# Side-chain swaps in a minibinder against a DUF4326 protein

The target is a DUF4326 domain-containing protein from Alphaproteobacteria.

Target sequence: MCRILNKRTGTHDGAVYIGRGSKWGNPFVIGKDGTRAEVIEKYGRWLADQHLLLRSLDELHDRDLLCFCAPLACHGDLLKTLANANRRERVEWWRKVKAAA

Starting binder sequence: NEEDEELEKLSYDEVMRRFKAQSPEAQRIFKDRADELFESEESFTEAIKRKAKRAFRKYLKSKGLSASTIRAGMAYFIFALDLFSQ

Backbone model:
Amino acid sequence: MCRILNKRTGTHDGAVYIGRGSKWGNPFVIGKDGTRAEVIEKYGRWLADQHLLLRSLDELHDRDLLCFCAPLACHGDLLKTLANANRRERVEWWRKVKAAA
Amino acid sequence: NEEDEELEKLSYDEVMRRFKAQSPEAQRIFKDRADELFESEESFTEAIKRKAKRAFRKYLKSKGLSASTIRAGMAYFIFALDLFSQ
């Protein structure tokens, strides 16, 4: 089962880096752009605008995801959910986000 | 058309590179129009996809965008459209 791993802990062969600097990174900064919960919410809305990233989510399917956030909540939680969702579930998520905007 | 078929083969990296080369205004135009078209249909049959591609291209032409910018927009739209096609 896919995990969200902390880059500061241990060896993480085969994990895909999803932190800042990668295309999957959260562009919103805790403090500057809100609380941890708020920047995670902002990431979801931002991701719904990223048509090319959404089309590429299969790159993360069944992969361990690596960042500096674990075990704290982060944008990786959403990425893990969507990467392991089917096409219909991804589109349903997208439609919900767009409807709420 | 044959150009659209060739664009369908582009990787994420190539499509993103072409997208990032466009002005911020062109990028916004691509995203906004794509959202409008994606929201207008519950599912995308091959016929609906062909109509959407024609509509997207026509819209970009109406905005006065250069041929190269329109080609980048088509690459973007075709790549993204696959998310909604099944």

All structures and effects on binding described here are computed predictions, not laboratory measurements.

## Design 1: Tyr12 to Ser

The starting binder is the first reference, meaning the best design so far. Its Tyr12, in helix 2, lies against the target's Lys23, Leu52 and Leu53. Swapping it for Ser reduces predicted binding. The binder adopts a different pose, with Ser12 hydrogen bonding to target Asp49 and Lys98. The aromatic ring probably helps hold the original arrangement by covering the leucines.

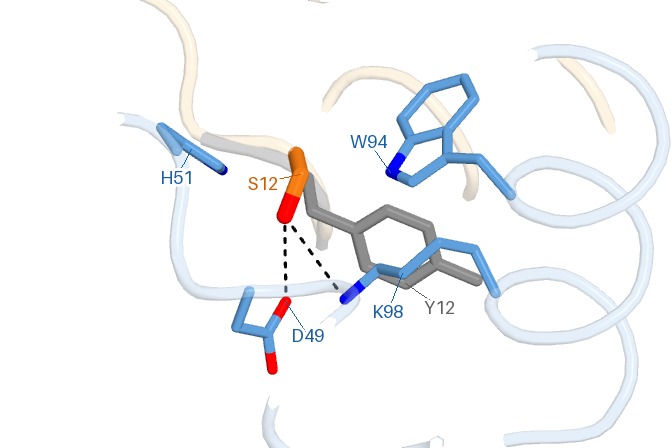
Tyr12 to Ser, with the old binder laid onto the new pose, the old side chain gray, the new one orange, and target Asp49, His51, Trp94 and Lys98 blue. Throughout, dashed lines are the polar contacts of just the one model drawn; the text counts only contacts that most of the models share.

## Design 2: Ala80 to Gln

Binder Ala80, in helix 5, rests its methyl group against target His51. With Gln here, predicted binding is greatly reduced, and the binder cannot be placed with confidence. The space beside His51 is likely too tight for a long polar side chain.

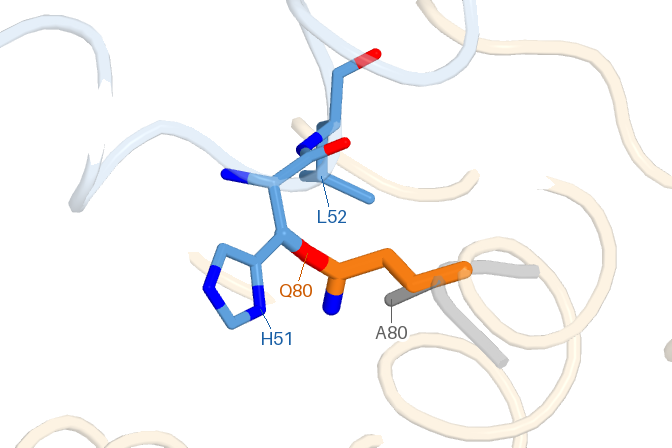
Ala80 to Gln, with target His51 and Leu52.

## Design 3: Tyr12 to Ala

This swap trims binder Tyr12, which touches target Lys23, Leu52 and Leu53, to a methyl group. Predicted binding is sharply reduced, and no reliable pose emerges. Alanine suits a helix well, so the loss more likely reflects the missing ring than a disturbed backbone.

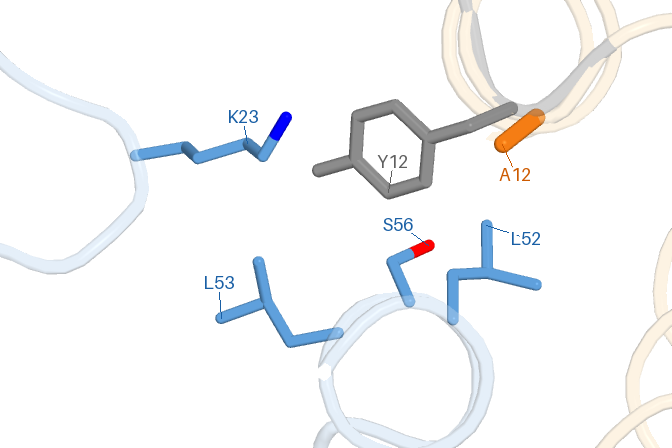
Tyr12 to Ala, laid onto the earlier design's pose, with target Lys23, Leu52, Leu53 and Ser56.

## Design 4: Tyr12 to Asp

A short acid now replaces the binder's ring over target Lys23, Leu52 and Leu53. The result is a large reduction in predicted binding. In an altered pose, Asp12 forms a salt bridge with target Lys98 and a hydrogen bond with His51, but sits near the like charge of Asp49. These polar contacts appear to be a poor substitute for hydrophobic packing.

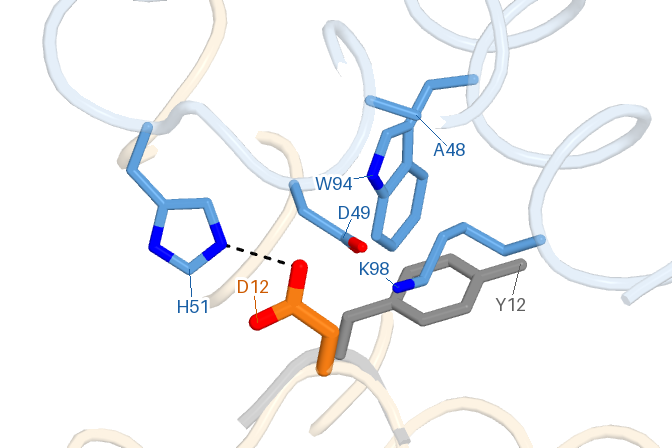
Tyr12 to Asp, with the old binder laid onto the new pose, beside target Ala48, Asp49, His51, Trp94 and Lys98.

## Design 5: Asp82 to Glu

Binder Asp82, in helix 5, leans on target Arg55 and forms a salt bridge with it. Glu keeps the charge and adds a methylene group. Predicted binding is improved, and this design becomes the reference.

Glu82 still touches Arg55, although the salt bridge is gone, and binder Ser85 gains a backbone hydrogen bond with target Arg87. The longer side chain may let the end of the helix settle more favorably.

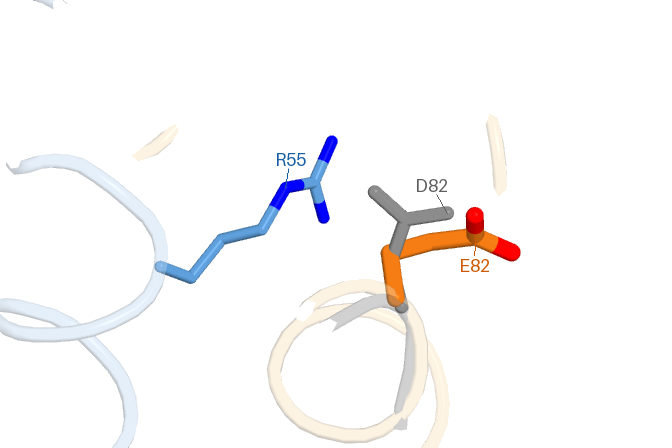
Asp82 to Glu, with target Arg55.

## Design 6: Ala34 to Gln and Glu82 to Gln

Binder Ala34, in helix 3, only grazes target His51, while Glu82 lies against target Arg55. When both become Gln, predicted binding is greatly reduced and the pose is uncertain. Crowding near His51 or the lost negative charge beside Arg55 could be responsible, but the paired swaps do not separate these effects.

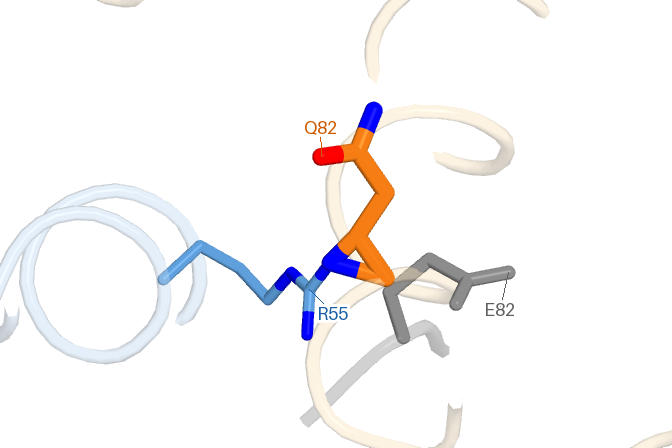
Glu82 to Gln, with target Arg55.

## Design 7: Ile78 to Val

Binder Ile78, in helix 5, makes only marginal contact with target Arg55. Shortening it to Val leaves predicted binding essentially unchanged, and the reference keeps Ile. Val78 has no consistent contact with the target, suggesting that the removed carbon contributes little.

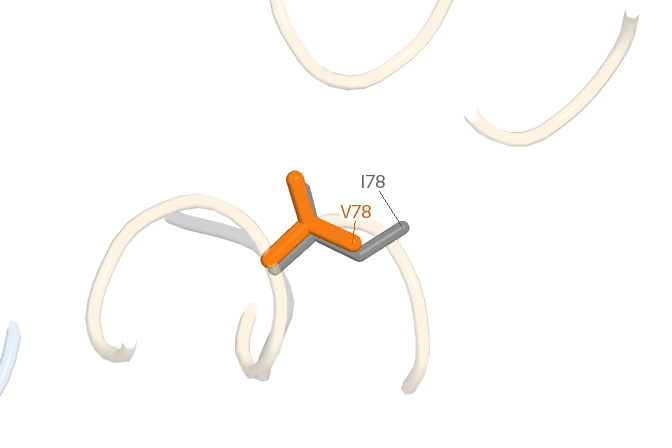
Ile78 to Val, with no target residue near enough to draw.

## Design 8: Ala34 to Leu

Binder Ala34, just within reach of target His51, is enlarged to Leu. Predicted binding is strongly reduced. Leu34 does pack against His51, but binder Phe38 and Ala80 lose their contacts with that ring, and Ser85 loses its backbone hydrogen bond with target Arg87. The extra bulk seems to displace neighbors that already fit.

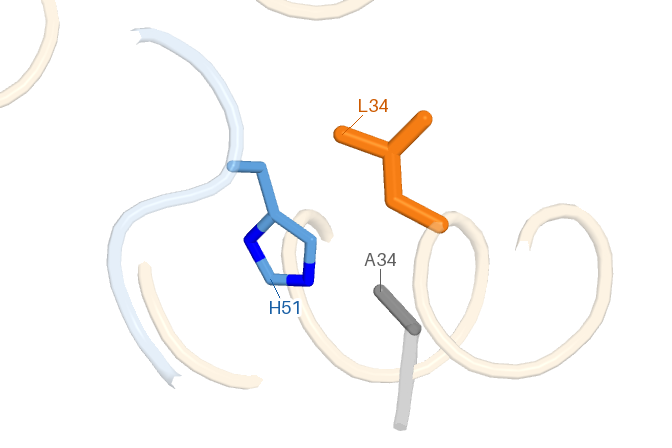
Ala34 to Leu, with target His51.

## Design 9: Phe84 to Arg

Binder Phe84, in helix 5, covers target Val91 and Trp94. Arg in its place reduces predicted binding by a wide margin. It reaches Trp94 but not Val91, and target His51 loses both its packing with binder Lys31 and its hydrogen bond with Tyr76. A flexible, charged side chain probably fits this nonpolar patch less well than a phenyl ring.

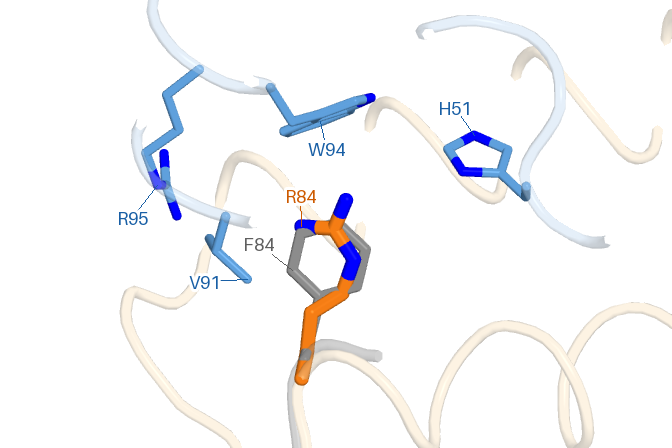
Phe84 to Arg, with target His51, Val91, Trp94 and Arg95.

## Design 10: Tyr76 to Arg

Binder Tyr76, also in helix 5, hydrogen bonds to target His51 and lies against both His51 and Leu52. Predicted binding is greatly reduced by the swap to Arg.

Arg76 keeps these contacts and adds a hydrogen bond to the backbone of target Asp49, while binder Lys31 comes away from His51. The contacts alone do not explain so large a loss, though burying a charge in place of a rigid ring may be costly.

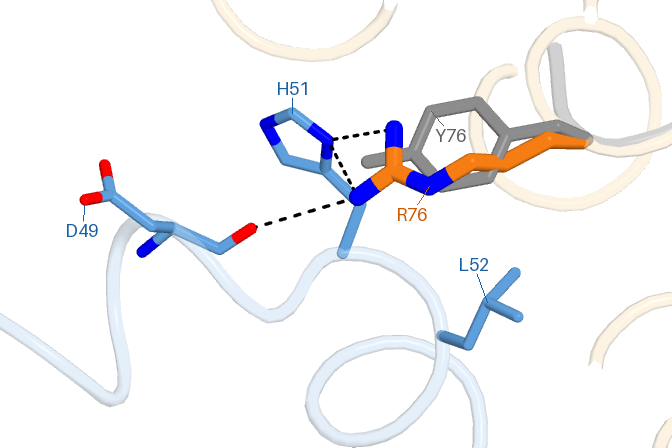
Tyr76 to Arg, with target Asp49, His51 and Leu52.

## Design 11: Lys31 to Leu and Asp35 to Met

In binder helix 3, Lys31 rests against target His51. Binder Asp35 hydrogen bonds to His51 and forms a salt bridge with target Lys98, despite lying near the negative Asp49. Making both positions hydrophobic sharply reduces predicted binding.

Leu31 merely brushes Asp49 and His51, and Met35 trades the polar bonds for packing against target Trp94 and Lys98. Binder Phe38 also loses a backbone hydrogen bond with target Arg95. Lost polar interactions are a plausible cause, though this design cannot apportion the effect.

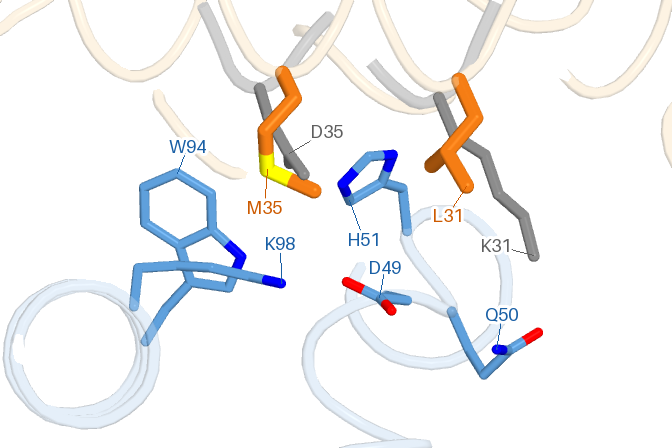
Asp35 to Met and Lys31 to Leu, with target Asp49, Gln50, His51, Trp94 and Lys98.

## Design 12: Glu42 to Gln

Glu42 sits in a binder loop, in faint contact with target Arg95. With neutral Gln, predicted binding is about unchanged, and the swap is not kept. Gln42 makes a backbone hydrogen bond with Arg95, but neither that bond nor the original charge appears decisive.

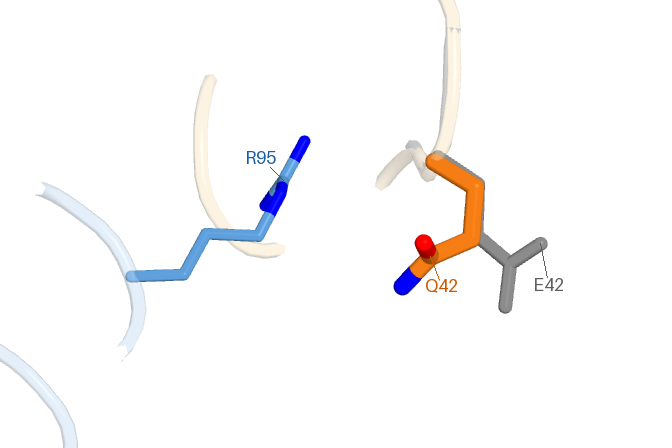
Glu42 to Gln, with target Arg95.

## Design 13: Asp35 to Met and Phe84 to Leu

Binder Asp35 makes polar bonds with target His51 and Lys98, and binder Phe84 covers target Val91 and Trp94. Together, the swaps to Met and Leu leave predicted binding much reduced, with no dependable pose. Removing the carboxylate, shrinking the hydrophobic side chain, or both could account for this.

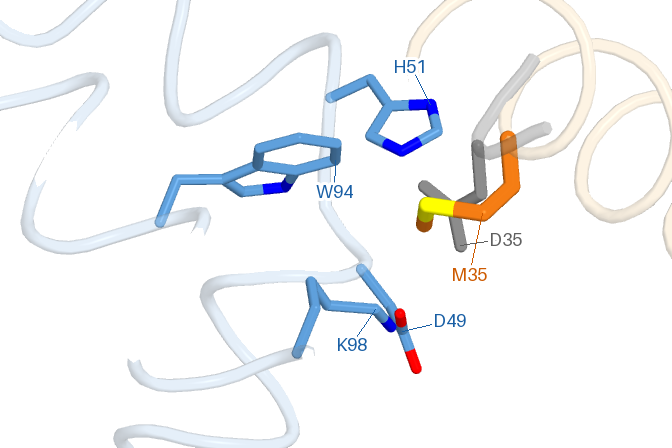
Asp35 to Met, with target Asp49, His51, Trp94 and Lys98.

## Design 14: Asp35 to Glu and Phe38 to Ala

Binder Asp35, the partner of target His51 and Lys98, is lengthened to Glu. Ala replaces its helix 3 neighbor Phe38, which touches target His51 and Trp94 and has a backbone hydrogen bond with Arg95. Predicted binding is greatly reduced.

Glu35 preserves the hydrogen bond and salt bridge, whereas Ala38 makes no lasting contact. Binder Leu83 meets His51 as Ala80 leaves it, and binder Glu41 loses its backbone hydrogen bond with Arg95. The missing ring is a plausible cause, but neither swap is tested alone.

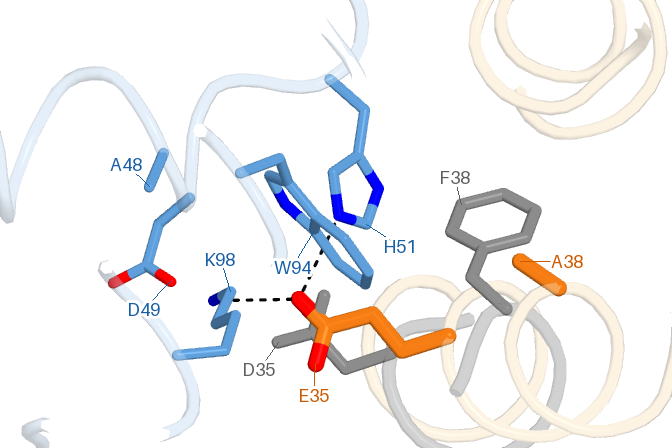
Asp35 to Glu and Phe38 to Ala, with target Ala48, Asp49, His51, Trp94 and Lys98.

## Design 15: Tyr12 to Lys

A long, positive side chain replaces binder Tyr12 over target Lys23, Leu52 and Leu53. This strongly reduces predicted binding. Lys12 instead touches target Ser56 and forms a salt bridge with Glu59. Binder Val15 loses target Leu52, while binder Phe19, Lys31 and Leu83 gain contacts with target Leu52, Gln50 and Arg55, respectively.

As with Ser, Ala and Asp, the likely problem is the absent aromatic surface. Why Ser costs less than the others is unclear.

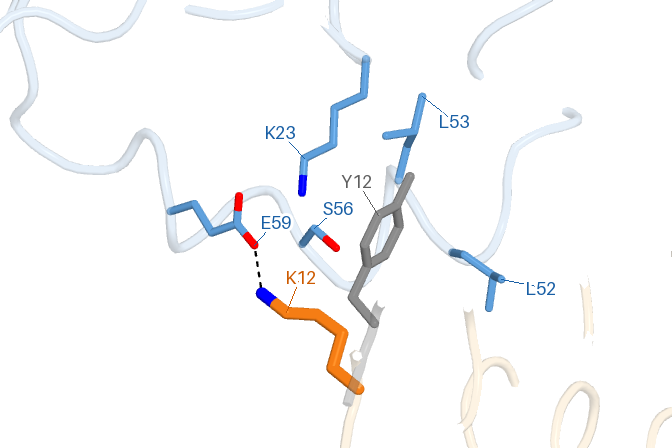
Tyr12 to Lys, with target Lys23, Leu52, Leu53, Ser56 and Glu59.

## Design 16: Lys31 to Leu

Binder Lys31, which lies against target His51, is now swapped on its own. Predicted binding is greatly reduced, and the binder's placement is uncertain. This swap is therefore enough for a large loss without the Met35 of design 11. Lysine may supply both the reach to touch His51 and a favorable charge near target Asp49.

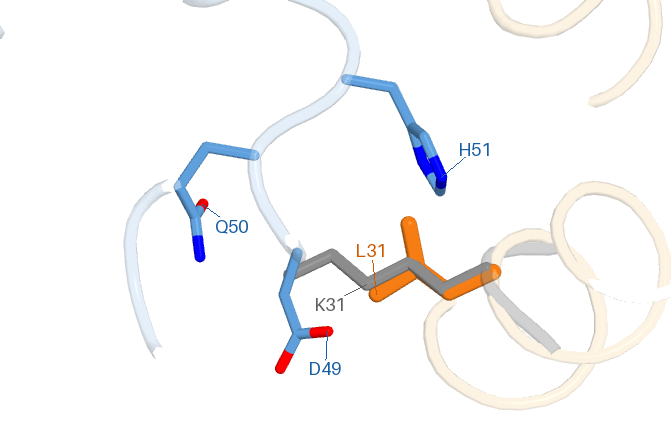
Lys31 to Leu, laid onto the earlier design's pose, with target Asp49, Gln50 and His51.

## Design 17: Glu39 to Leu and Leu83 to Met

Binder Glu39, in helix 3, touches target Trp94, and binder Leu83, in helix 5, touches target Leu54. With Leu and Met in their respective places, predicted binding is improved. Both swaps join Glu82 in the new reference.

Leu39 lies against target Trp94 and Lys98, while Met83 keeps Leu54 and extends to target Arg90 and Val91. Binder Asp35 also gains packing against Lys98. Broader nonpolar contact probably explains the gain, though neither swap can be credited individually.

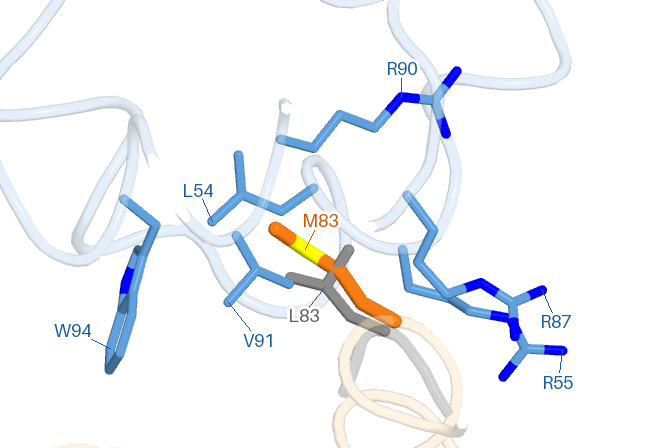
Leu83 to Met, with target Leu54, Arg55, Arg87, Arg90, Val91 and Trp94.

## Design 18: Val15 to Phe and Lys31 to Asn

Binder Val15, in helix 2, contacts target Leu52, and binder Lys31 contacts target His51. Enlarging the first and shortening the second reduces predicted binding sharply.

Phe15 keeps Leu52, but Asn31 scarcely reaches target Asp49 and His51. Binder Tyr12, Phe19 and Met83 pick up target Ser56, Leu52 and Trp94, respectively, while Asp35 loses its packing with target Lys98 and Met83 leaves target Arg90. The outcome fits a need for Lys31, although the bulk of Phe15 may contribute.

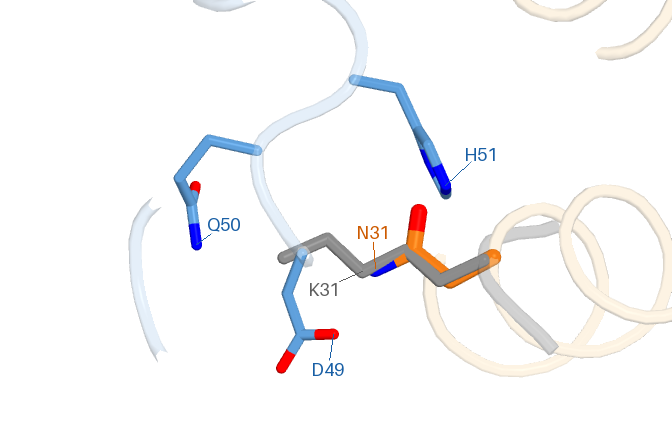
Lys31 to Asn, with target Asp49, Gln50 and His51.

## Design 19: Asp35 to Asn and Ile78 to Lys

Binder Asp35, bonded to target His51 and Lys98, becomes its neutral amide, and binder Ile78, at the fringe of target Arg55, becomes Lys. Predicted binding is greatly reduced.

Asn35 hydrogen bonds to target Asp49 and His51 but no longer engages Lys98, and Lys78 finds no stable partner on the target. The lost salt bridge may outweigh any relief of repulsion from Asp49, or a positive charge near Arg55 may be unfavorable.

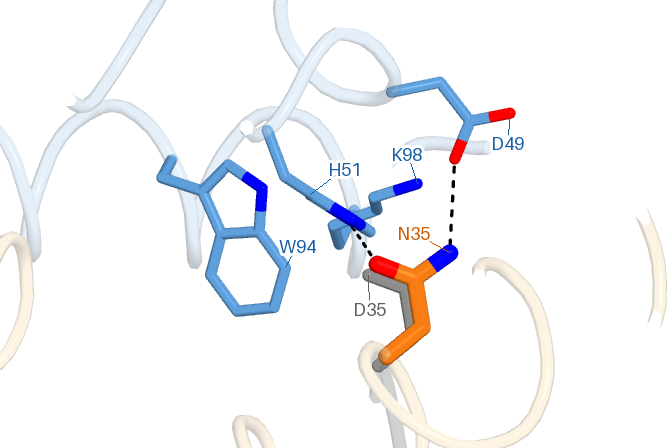
Asp35 to Asn, with target Asp49, His51, Trp94 and Lys98.

## The final binder

Design 17 is the best overall, carrying Glu39 to Leu, Asp82 to Glu and Leu83 to Met. Its predicted binding is greatly improved over the start, and its interface is modelled with confidence.

Final binder sequence: NEEDEELEKLSYDEVMRRFKAQSPEAQRIFKDRADELFLSEESFTEAIKRKAKRAFRKYLKSKGLSASTIRAGMAYFIFALEMFSQ

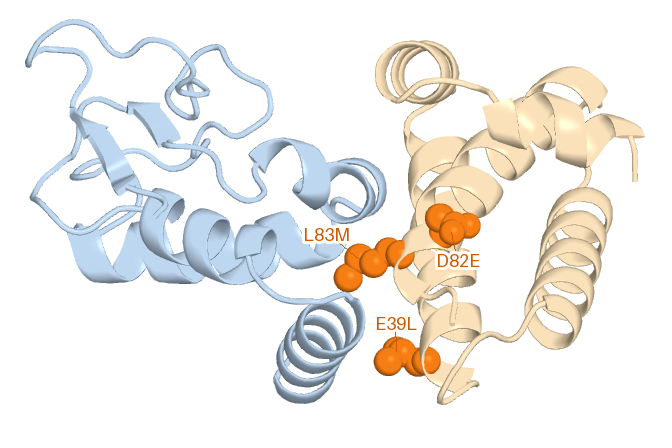
The final complex, with the target pale blue, the binder pale orange, and side chains that differ from the start as orange spheres.

## What this target wants from a binder

The predictions favor a close fit around target His51 and Leu52. The binder supplies it with aromatic Tyr12 and Tyr76, long, positive Lys31, and small alanines at 34 and 80, supported by Val15, Met16, Phe38 and Phe79. An acid at binder position 35 links target His51 and Lys98, although positions 35 and 38 are changed only in paired swaps.

Around target Val91 and Trp94, the predictions favor hydrophobic binder residues: Phe84, and Leu39 together with Met83. Beside target Arg55, Glu is preferred to Asp at binder position 82, while conservative swaps at 42 and 78 make little difference.

The changes to avoid in the binder are replacing interface rings with small or charged residues, adding bulk at 34 or 80, and giving up Lys31 or, less certainly, Asp35. In these models, a new hydrogen bond or salt bridge does not make up for lost aromatic packing.